# Reading a minibinder interface through its substitutions

The target is a DUF4259 domain-containing protein from Janibacter, possibly a single domain of it: MILDEVLSAVQDDWVAEVEIYSLCLEAMSEEAGHDPDPVDVRAAAIEVAAGGVEQGLLVAGDLTRSGFVAWDLSPQESVARLREAWLGAAHPDVDWGEVAWFDSTEAGDARAGQSTSHS

The starting design is a 94-residue minibinder: MPRRRGRGRKIKFEKMFKDIVEALIAGNPSVPRSIEMLLILMKLILTGYGIPEEEAERLVDEVEEEVEGMNLKEAALKILSKLEKIIEEYKKRQ

The predicted pose of the binder on its target:
Amino acid sequence: MILDEVLSAVQDDWVAEVEIYSLCLEAMSEEAGHDPDPVDVRAAAIEVAAGGVEQGLLVAGDLTRSGFVAWDLSPQESVARLREAWLGAAHPDVDWGEVAWFDSTEAGDARAGQSTSHS
Amino acid sequence: MPRRRGRGRKIKFEKMFKDIVEALIAGNPSVPRSIEMLLILMKLILTGYGIPEEEAERLVDEVEEEVEGMNLKEAALKILSKLEKIIEEYKKRQ
Repeated sequence: MILDEVLSAVQDDWVAEVEIYSLCLEAMSEEAGHDPDPVDVRAAAIEVAAGGVEQGLLVAGDLTRSGFVAWDLSPQESVARLREAWLGAAHPDVDWGEVAWFDSTEAGDARAGQSTSHS
Repeated sequence: MPRRRGRGRKIKFEKMFKDIVEALIAGNPSVPRSIEMLLILMKLILTGYGIPEEEAERLVDEVEEEVEGMNLKEAALKILSKLEKIIEEYKKRQ
């Protein structure tokens, strides 16, 4: 699951939207055997991020000189914002953290620990 | 409880910065919109190497003044040069 890879990455540090795009690109390239259309990769990345936020596993926010600052929005409002910003970006392969940054919730941390412990 | 990840040592942001520089050199249109993102990454990289928050902020403020008026590519190259010098000097003190 790409979402589980995102949750794992967030355990190391905050994650930019471009990193989610890259995970989707890698998975889709392997499955297809060739480079997928960037528009399709963006659509997949948006759904991964939105799913994480909707499930209460991820928090969307901004990166500042003081670190990560969560958006003061409900999960549904955050999903609406990230969809609009990401779909409105000039390039599907992203603006290097200009759309959104992500941190994990306690539930996201617990899920990341479950993925690690399944062995 | 606040959620804190990474110990500020992670080199992820350094790789991200260098990838941005490579994109700017190559003329890739998918690049940051402003110098501010570069300065944010600079500060996070410095604190990631263990430089105290207040010192990192002061260093970033100095570089911000130096890059004032530069275009994004010029600023990125200047910041990268400063980063490399600062990190090298900091490692020598360890």

The site combines acidic target residues, including D13, E19, D95, E98 and D109, with the hydrophobic L63, W96 and W101 and a positively charged loop residue, R65. The binder meets it with an N-terminal tail, three helices and a connecting loop.

All structures here are computed, and every verdict reflects a prediction rather than a binding measurement. Each variant is compared with the parent sequence, the best design so far. Substituted positions always belong to the binder.

## V31→K + E36→R + E64→Y

Loop residue V31 grazes target W96, while E36 in helix 2 and E64 in helix 3 form salt bridges with target R65. The variant is a far poorer predicted binder, with no reliable binding pose. Removing these acids and placing an arginine near target R65 probably trades attraction for repulsion.

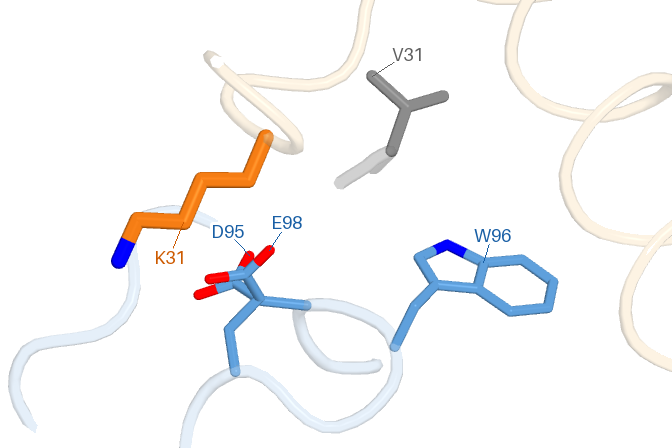
V31→K on the parent's pose near target D95, W96 and E98, with the old side chain gray, the new one orange and target residues blue. Here and below, any dashes link polar atoms that lie close in one sampled model; the text counts only contacts that most of the models share.

## P32→E + R33→K + E53→H

P32 rests on target W96, R33 engages target D95 and E98, and E53 brushes target R65. Predicted binding is about the same. None of the new residues holds a steady contact, so the original loop interactions appear dispensable here.

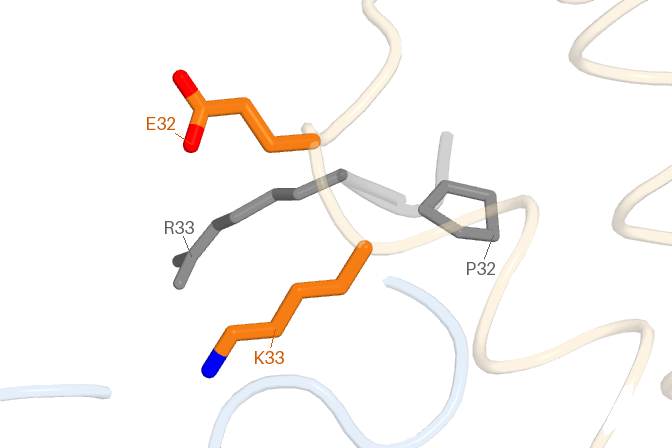
R33→K and P32→E, with the parent overlaid on the variant's pose.

## F13→R + E36→W + V60→D

F13 in helix 1 packs against target D13 and W101. E36 pairs with target R65, which V60 only skims. This combination is a much poorer predicted binder and has no dependable pose. Lost aromatic packing and a lost salt bridge are both plausible causes.

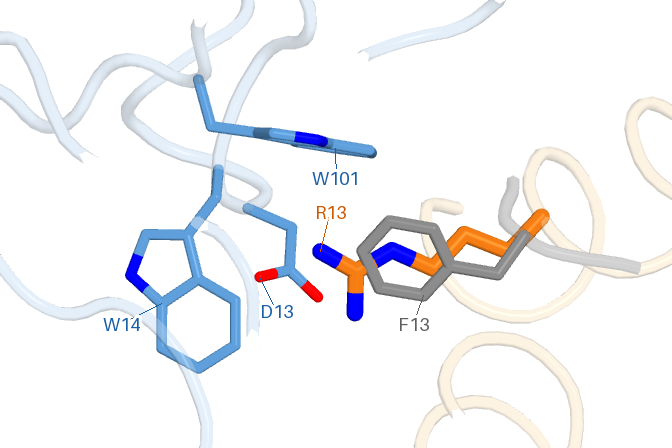
F13→R placed on the parent's pose, beside target D13, W14 and W101.

## R4→M + P32→G + K43→Y

R4 has no regular partner, P32 lies on target W96, and K43 in helix 2 packs against target R65 and hydrogen-bonds to its backbone. The result is a far poorer predicted binder. The new residues make only glancing contacts, and binder P29 and S30 lose theirs. Glycine may loosen the loop, while tyrosine may fit badly beside target R65.

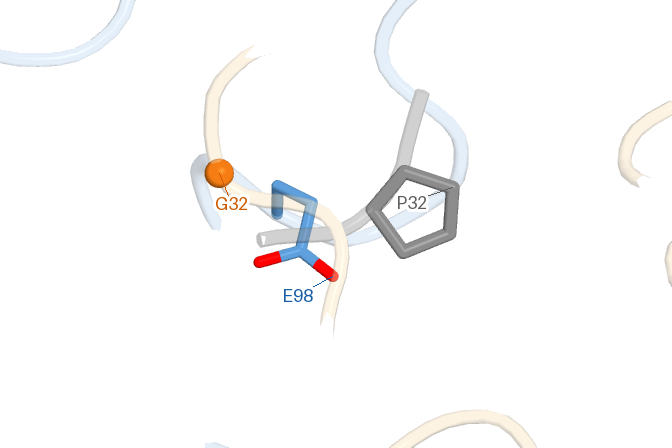
P32→G near target E98, with the parent overlaid on the variant's pose.

## R3→S + D19→F + I40→D

R3 in the tail binds target D109 and the backbone of target S104. D19 touches target W96, and I40 packs along target L63, T64 and R65. The variant is a much poorer predicted binder, without a credible pose. Burying aspartate where isoleucine sat is probably costly, as may be losing the tail's salt bridge.

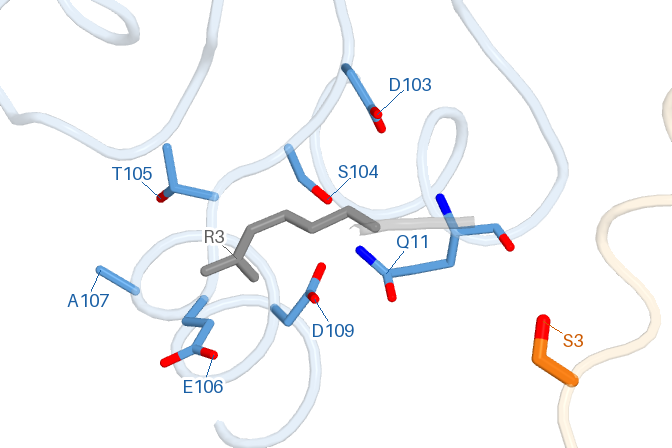
R3→S placed on the parent's pose, near target D103, S104 and D109.

## V31→S + R33→H

V31 lightly touches target W96, and R33 contacts target D95 and E98. The prediction is essentially unchanged. S31 has no steady partner, but H33 hydrogen-bonds to target D95 and packs against it and target W96. A polar ring seems an adequate replacement for arginine here.

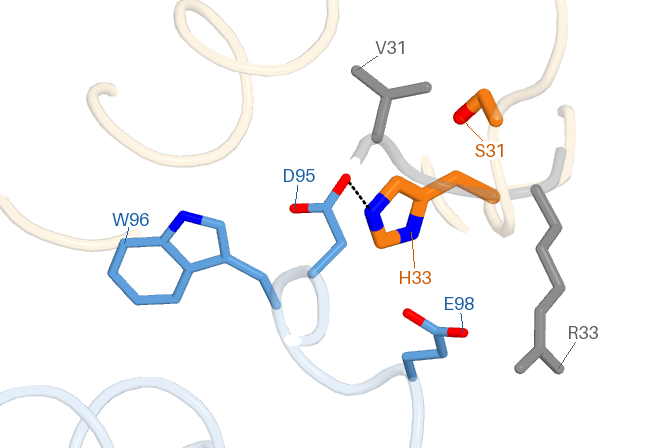
R33→H and V31→S beside target D95, W96 and E98.

## R5→T + M16→L + E53→T

R5 bonds to target S104 and D109, M16 spans target E19, W96 and W101, and E53 grazes target R65. This is a poorer predicted binder. Neither threonine keeps a contact, and L16 reaches only target W96. The shorter, branched leucine and the reduced tail charge could each contribute.

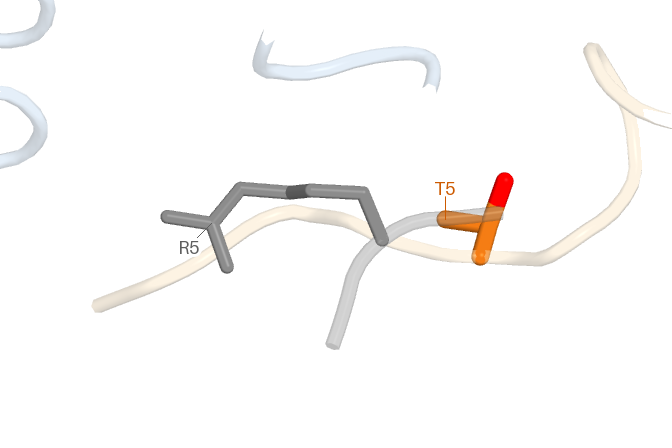
R5→T, with the parent overlaid on the variant's pose.

## M37→I + K43→A

M37 in helix 2 loosely touches target W96, G97, E98 and W101. K43 lies against target R65 and bonds to its backbone. The variant is a better predicted binder and becomes the parent sequence, carrying both substitutions forward.

I37 remains lightly in contact with the tryptophans, A43 still packs on target R65, and binder E53 gains a hydrogen bond to target S66. Removing a positive charge beside an arginine may outweigh the lost backbone bond, although isoleucine could also help.

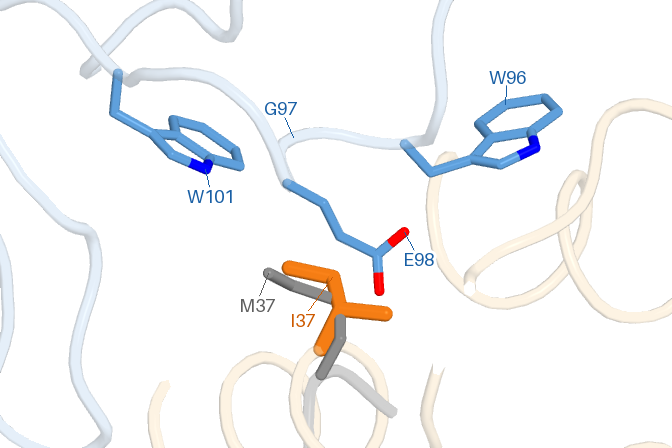
M37→I among target W96, G97, E98 and W101.

## K12→E + R33→E + L39→M

K12 in helix 1 pairs with target E19, bonds to the backbone of target W14 and touches target D13. R33 pairs with target D95, and L39 rests on target R65. The variant is a far poorer predicted binder, and no convincing pose emerges. Both charge reversals face acidic target residues, making repulsion the likely explanation.

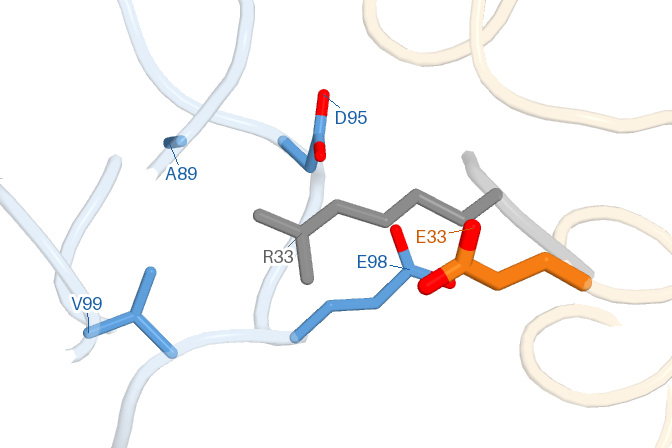
R33→E placed on the parent's pose, near target D95 and E98.

## R9→N + S30→P

R9 forms a salt bridge with target D13 and packs on target W14. S30 hydrogen-bonds to target V94 and, through its backbone, to target W96. Predicted binding hardly moves. N9 still touches target D13 and P30 preserves the bond to target W96, suggesting that neither original side chain is essential.

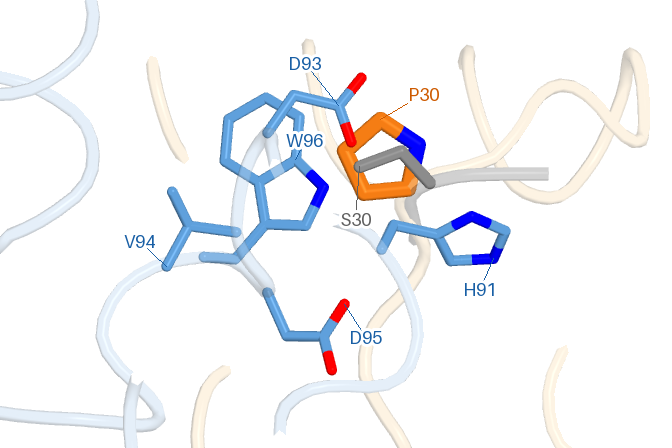
S30→P beside target H91, D93, V94, D95 and W96.

## S34→A + L44→N

In helix 2, the backbone of S34 bonds to target E98, and L44 packs against target L63. Together the substitutions give a much poorer predicted binder with no reliable pose. Serine may stabilize the start of the helix, and asparagine gives up hydrophobic packing, but this variant cannot separate those effects.

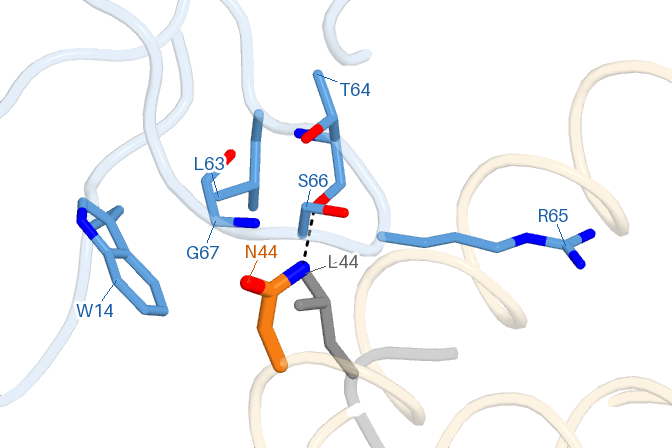
L44→N near target W14, L63, T64 and R65.

## A43→E + L44→N + E57→Q

A43 touches target R65, L44 touches target L63, and E57 in helix 3 has no steady contact. This variant is a better predicted binder, and all three substitutions enter the parent sequence.

The pose shifts. E43 forms a salt bridge with target R65, N44 bonds to the backbone of target T64, and the backbone of Q57 bonds to target R65. Binder F13 now reaches target L63, and binder I20 moves from target W96 to V94. Complementary charge probably helps, although no substitution is isolated. Since L44→N also appears in the preceding variant, its effect may depend on its neighbors, or S34→A may have caused that decline.

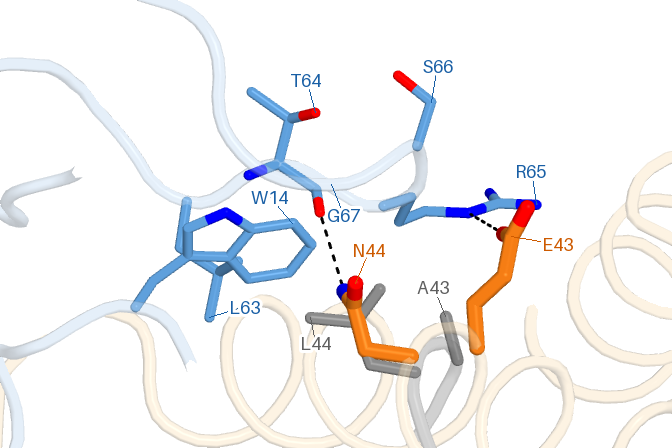
L44→N and A43→E beside target L63, T64, R65 and S66.

## F13→K + I37→H

F13 now packs among target W14, L63 and W101, while I37 rests on target W96. The pair yields a far poorer predicted binder. In a shifted pose, K13 takes over bonds to target E19 and W14, binder K12 loses its W14 bond, and H37 makes only faint contact. New polar bonds apparently cannot repay the lost hydrophobic packing.

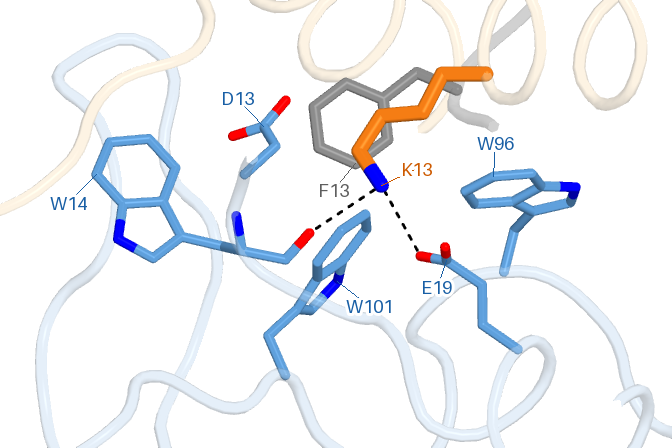
F13→K near target W14, E19, W96 and W101, with the parent overlaid on the variant's pose.

## V31→S + G48→A

V31 packs on target W96 in this parent, and G48 has no steady target contact. The variant is a poorer predicted binder. S31 bonds to target E98 instead, while A48 remains uninvolved. V31→S was tolerated earlier, when valine only grazed the tryptophan, so it may now have more to lose. An effect of alanine on the binder's fold is also possible.

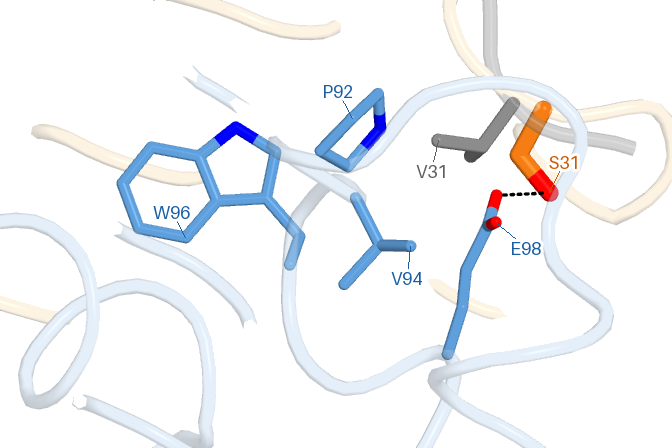
V31→S near target P92, V94, W96 and E98.

## R3→E + I37→H

R3 pairs with target D103 and D109 and bonds to the backbone of target V10. I37 lies against target W96. A much poorer predicted binder results. Neither replacement keeps a contact, and binder L41 also leaves target W96. The acidic patch probably repels glutamate, compounding the loss of packing.

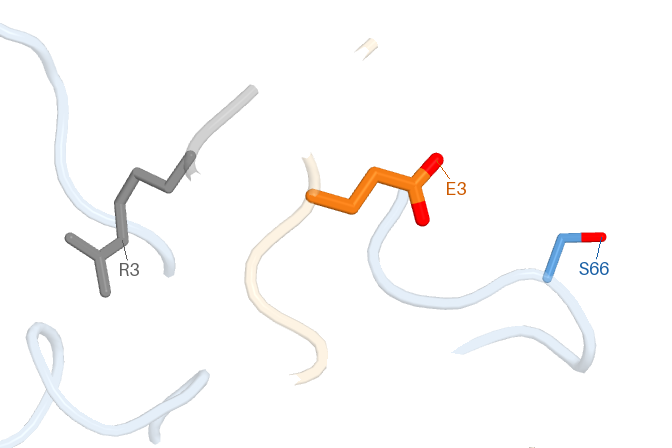
R3→E with target S66, the parent overlaid on the variant's pose.

## G8→I + S30→G + I37→H

G8 and S30 lack steady partners in this parent, and I37 contacts target W96. The variant is a far poorer predicted binder. I8 and G30 barely reach the target. H37 bonds to the backbone of target W96, but binder L41 loses its packing there. A hydrogen bond seems a weak substitute for covering the indole ring, and moving a glycine may also disturb the loops.

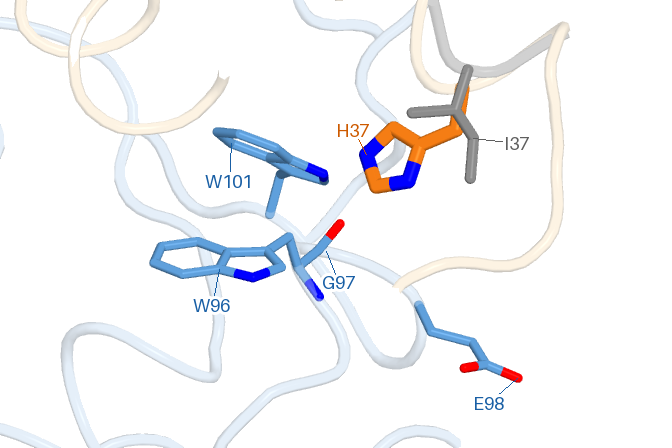
I37→H among target W96, G97, E98 and W101.

## K12→E + I20→V

K12 engages target D13, W14 and E19, and I20 packs on target V94. This too is a much poorer predicted binder. The pose shifts, E12 retains only packing on target D13, and V20 moves to target W96. As with the earlier K12→E variant, an acid facing target E19 is the likely problem.

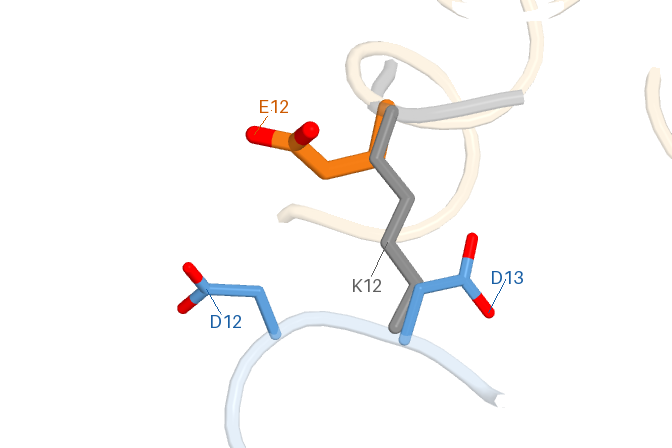
K12→E near target D12 and D13, with the parent overlaid on the variant's pose.

## K18→R + L24→F + I37→H

K18 and L24 in helix 1 make no steady target contacts, whereas I37 packs on target W96. The outcome is a poorer predicted binder. None of the replacements holds a contact. Every variant containing H37 falls behind its parent, which implicates histidine, although it is never tested alone.

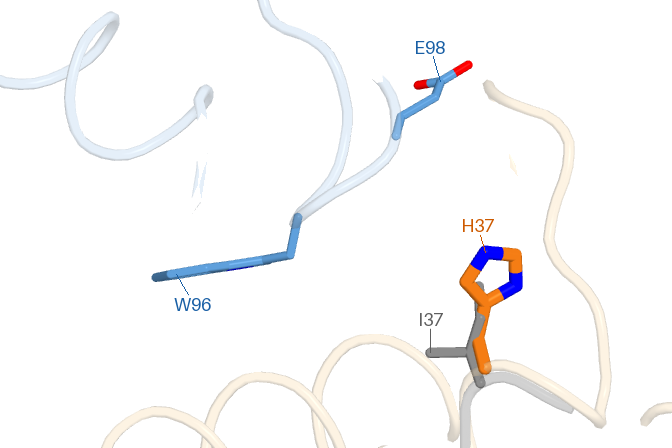
I37→H beside target W96 and E98.

## What the target favors

The best design carries M37→I + K43→E + L44→N + E57→Q and is a far better predicted binder than the start, with a confidently modelled interface: MPRRRGRGRKIKFEKMFKDIVEALIAGNPSVPRSIEILLILMENILTGYGIPEEEAQRLVDEVEEEVEGMNLKEAALKILSKLEKIIEEYKKRQ

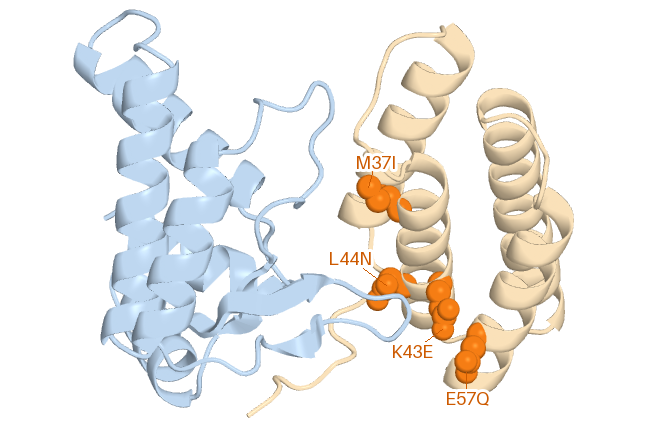
The final complex, with the target pale blue, the binder pale orange and side chains that differ from the start as orange spheres.

The predictions favor a hydrophobic center. Binder F13 sits among target W14, L63 and W101, with binder M16 also on W101. Binder V31, I37 and L41 cover target W96, and binder I40 lies along target L63 to R65. Variants with charges at 13 or 40, or histidine at 37, all fare worse, though always alongside other substitutions.

Around that center, the predictions favor matched charges. Target R65 is surrounded by binder E43, D61 and E64, while binder N44 and the backbone of Q57 add hydrogen bonds to the same target loop. Binder R3 suits target D103 and D109, and binder K12 suits target E19. Position 33 appears more forgiving, tolerating lysine or histidine in the starting background.

The changes to avoid, by these predictions, are acids at binder positions 3, 12 and 33, added positive charge near target R65, and polar bonds gained at the expense of packing on the target's tryptophans.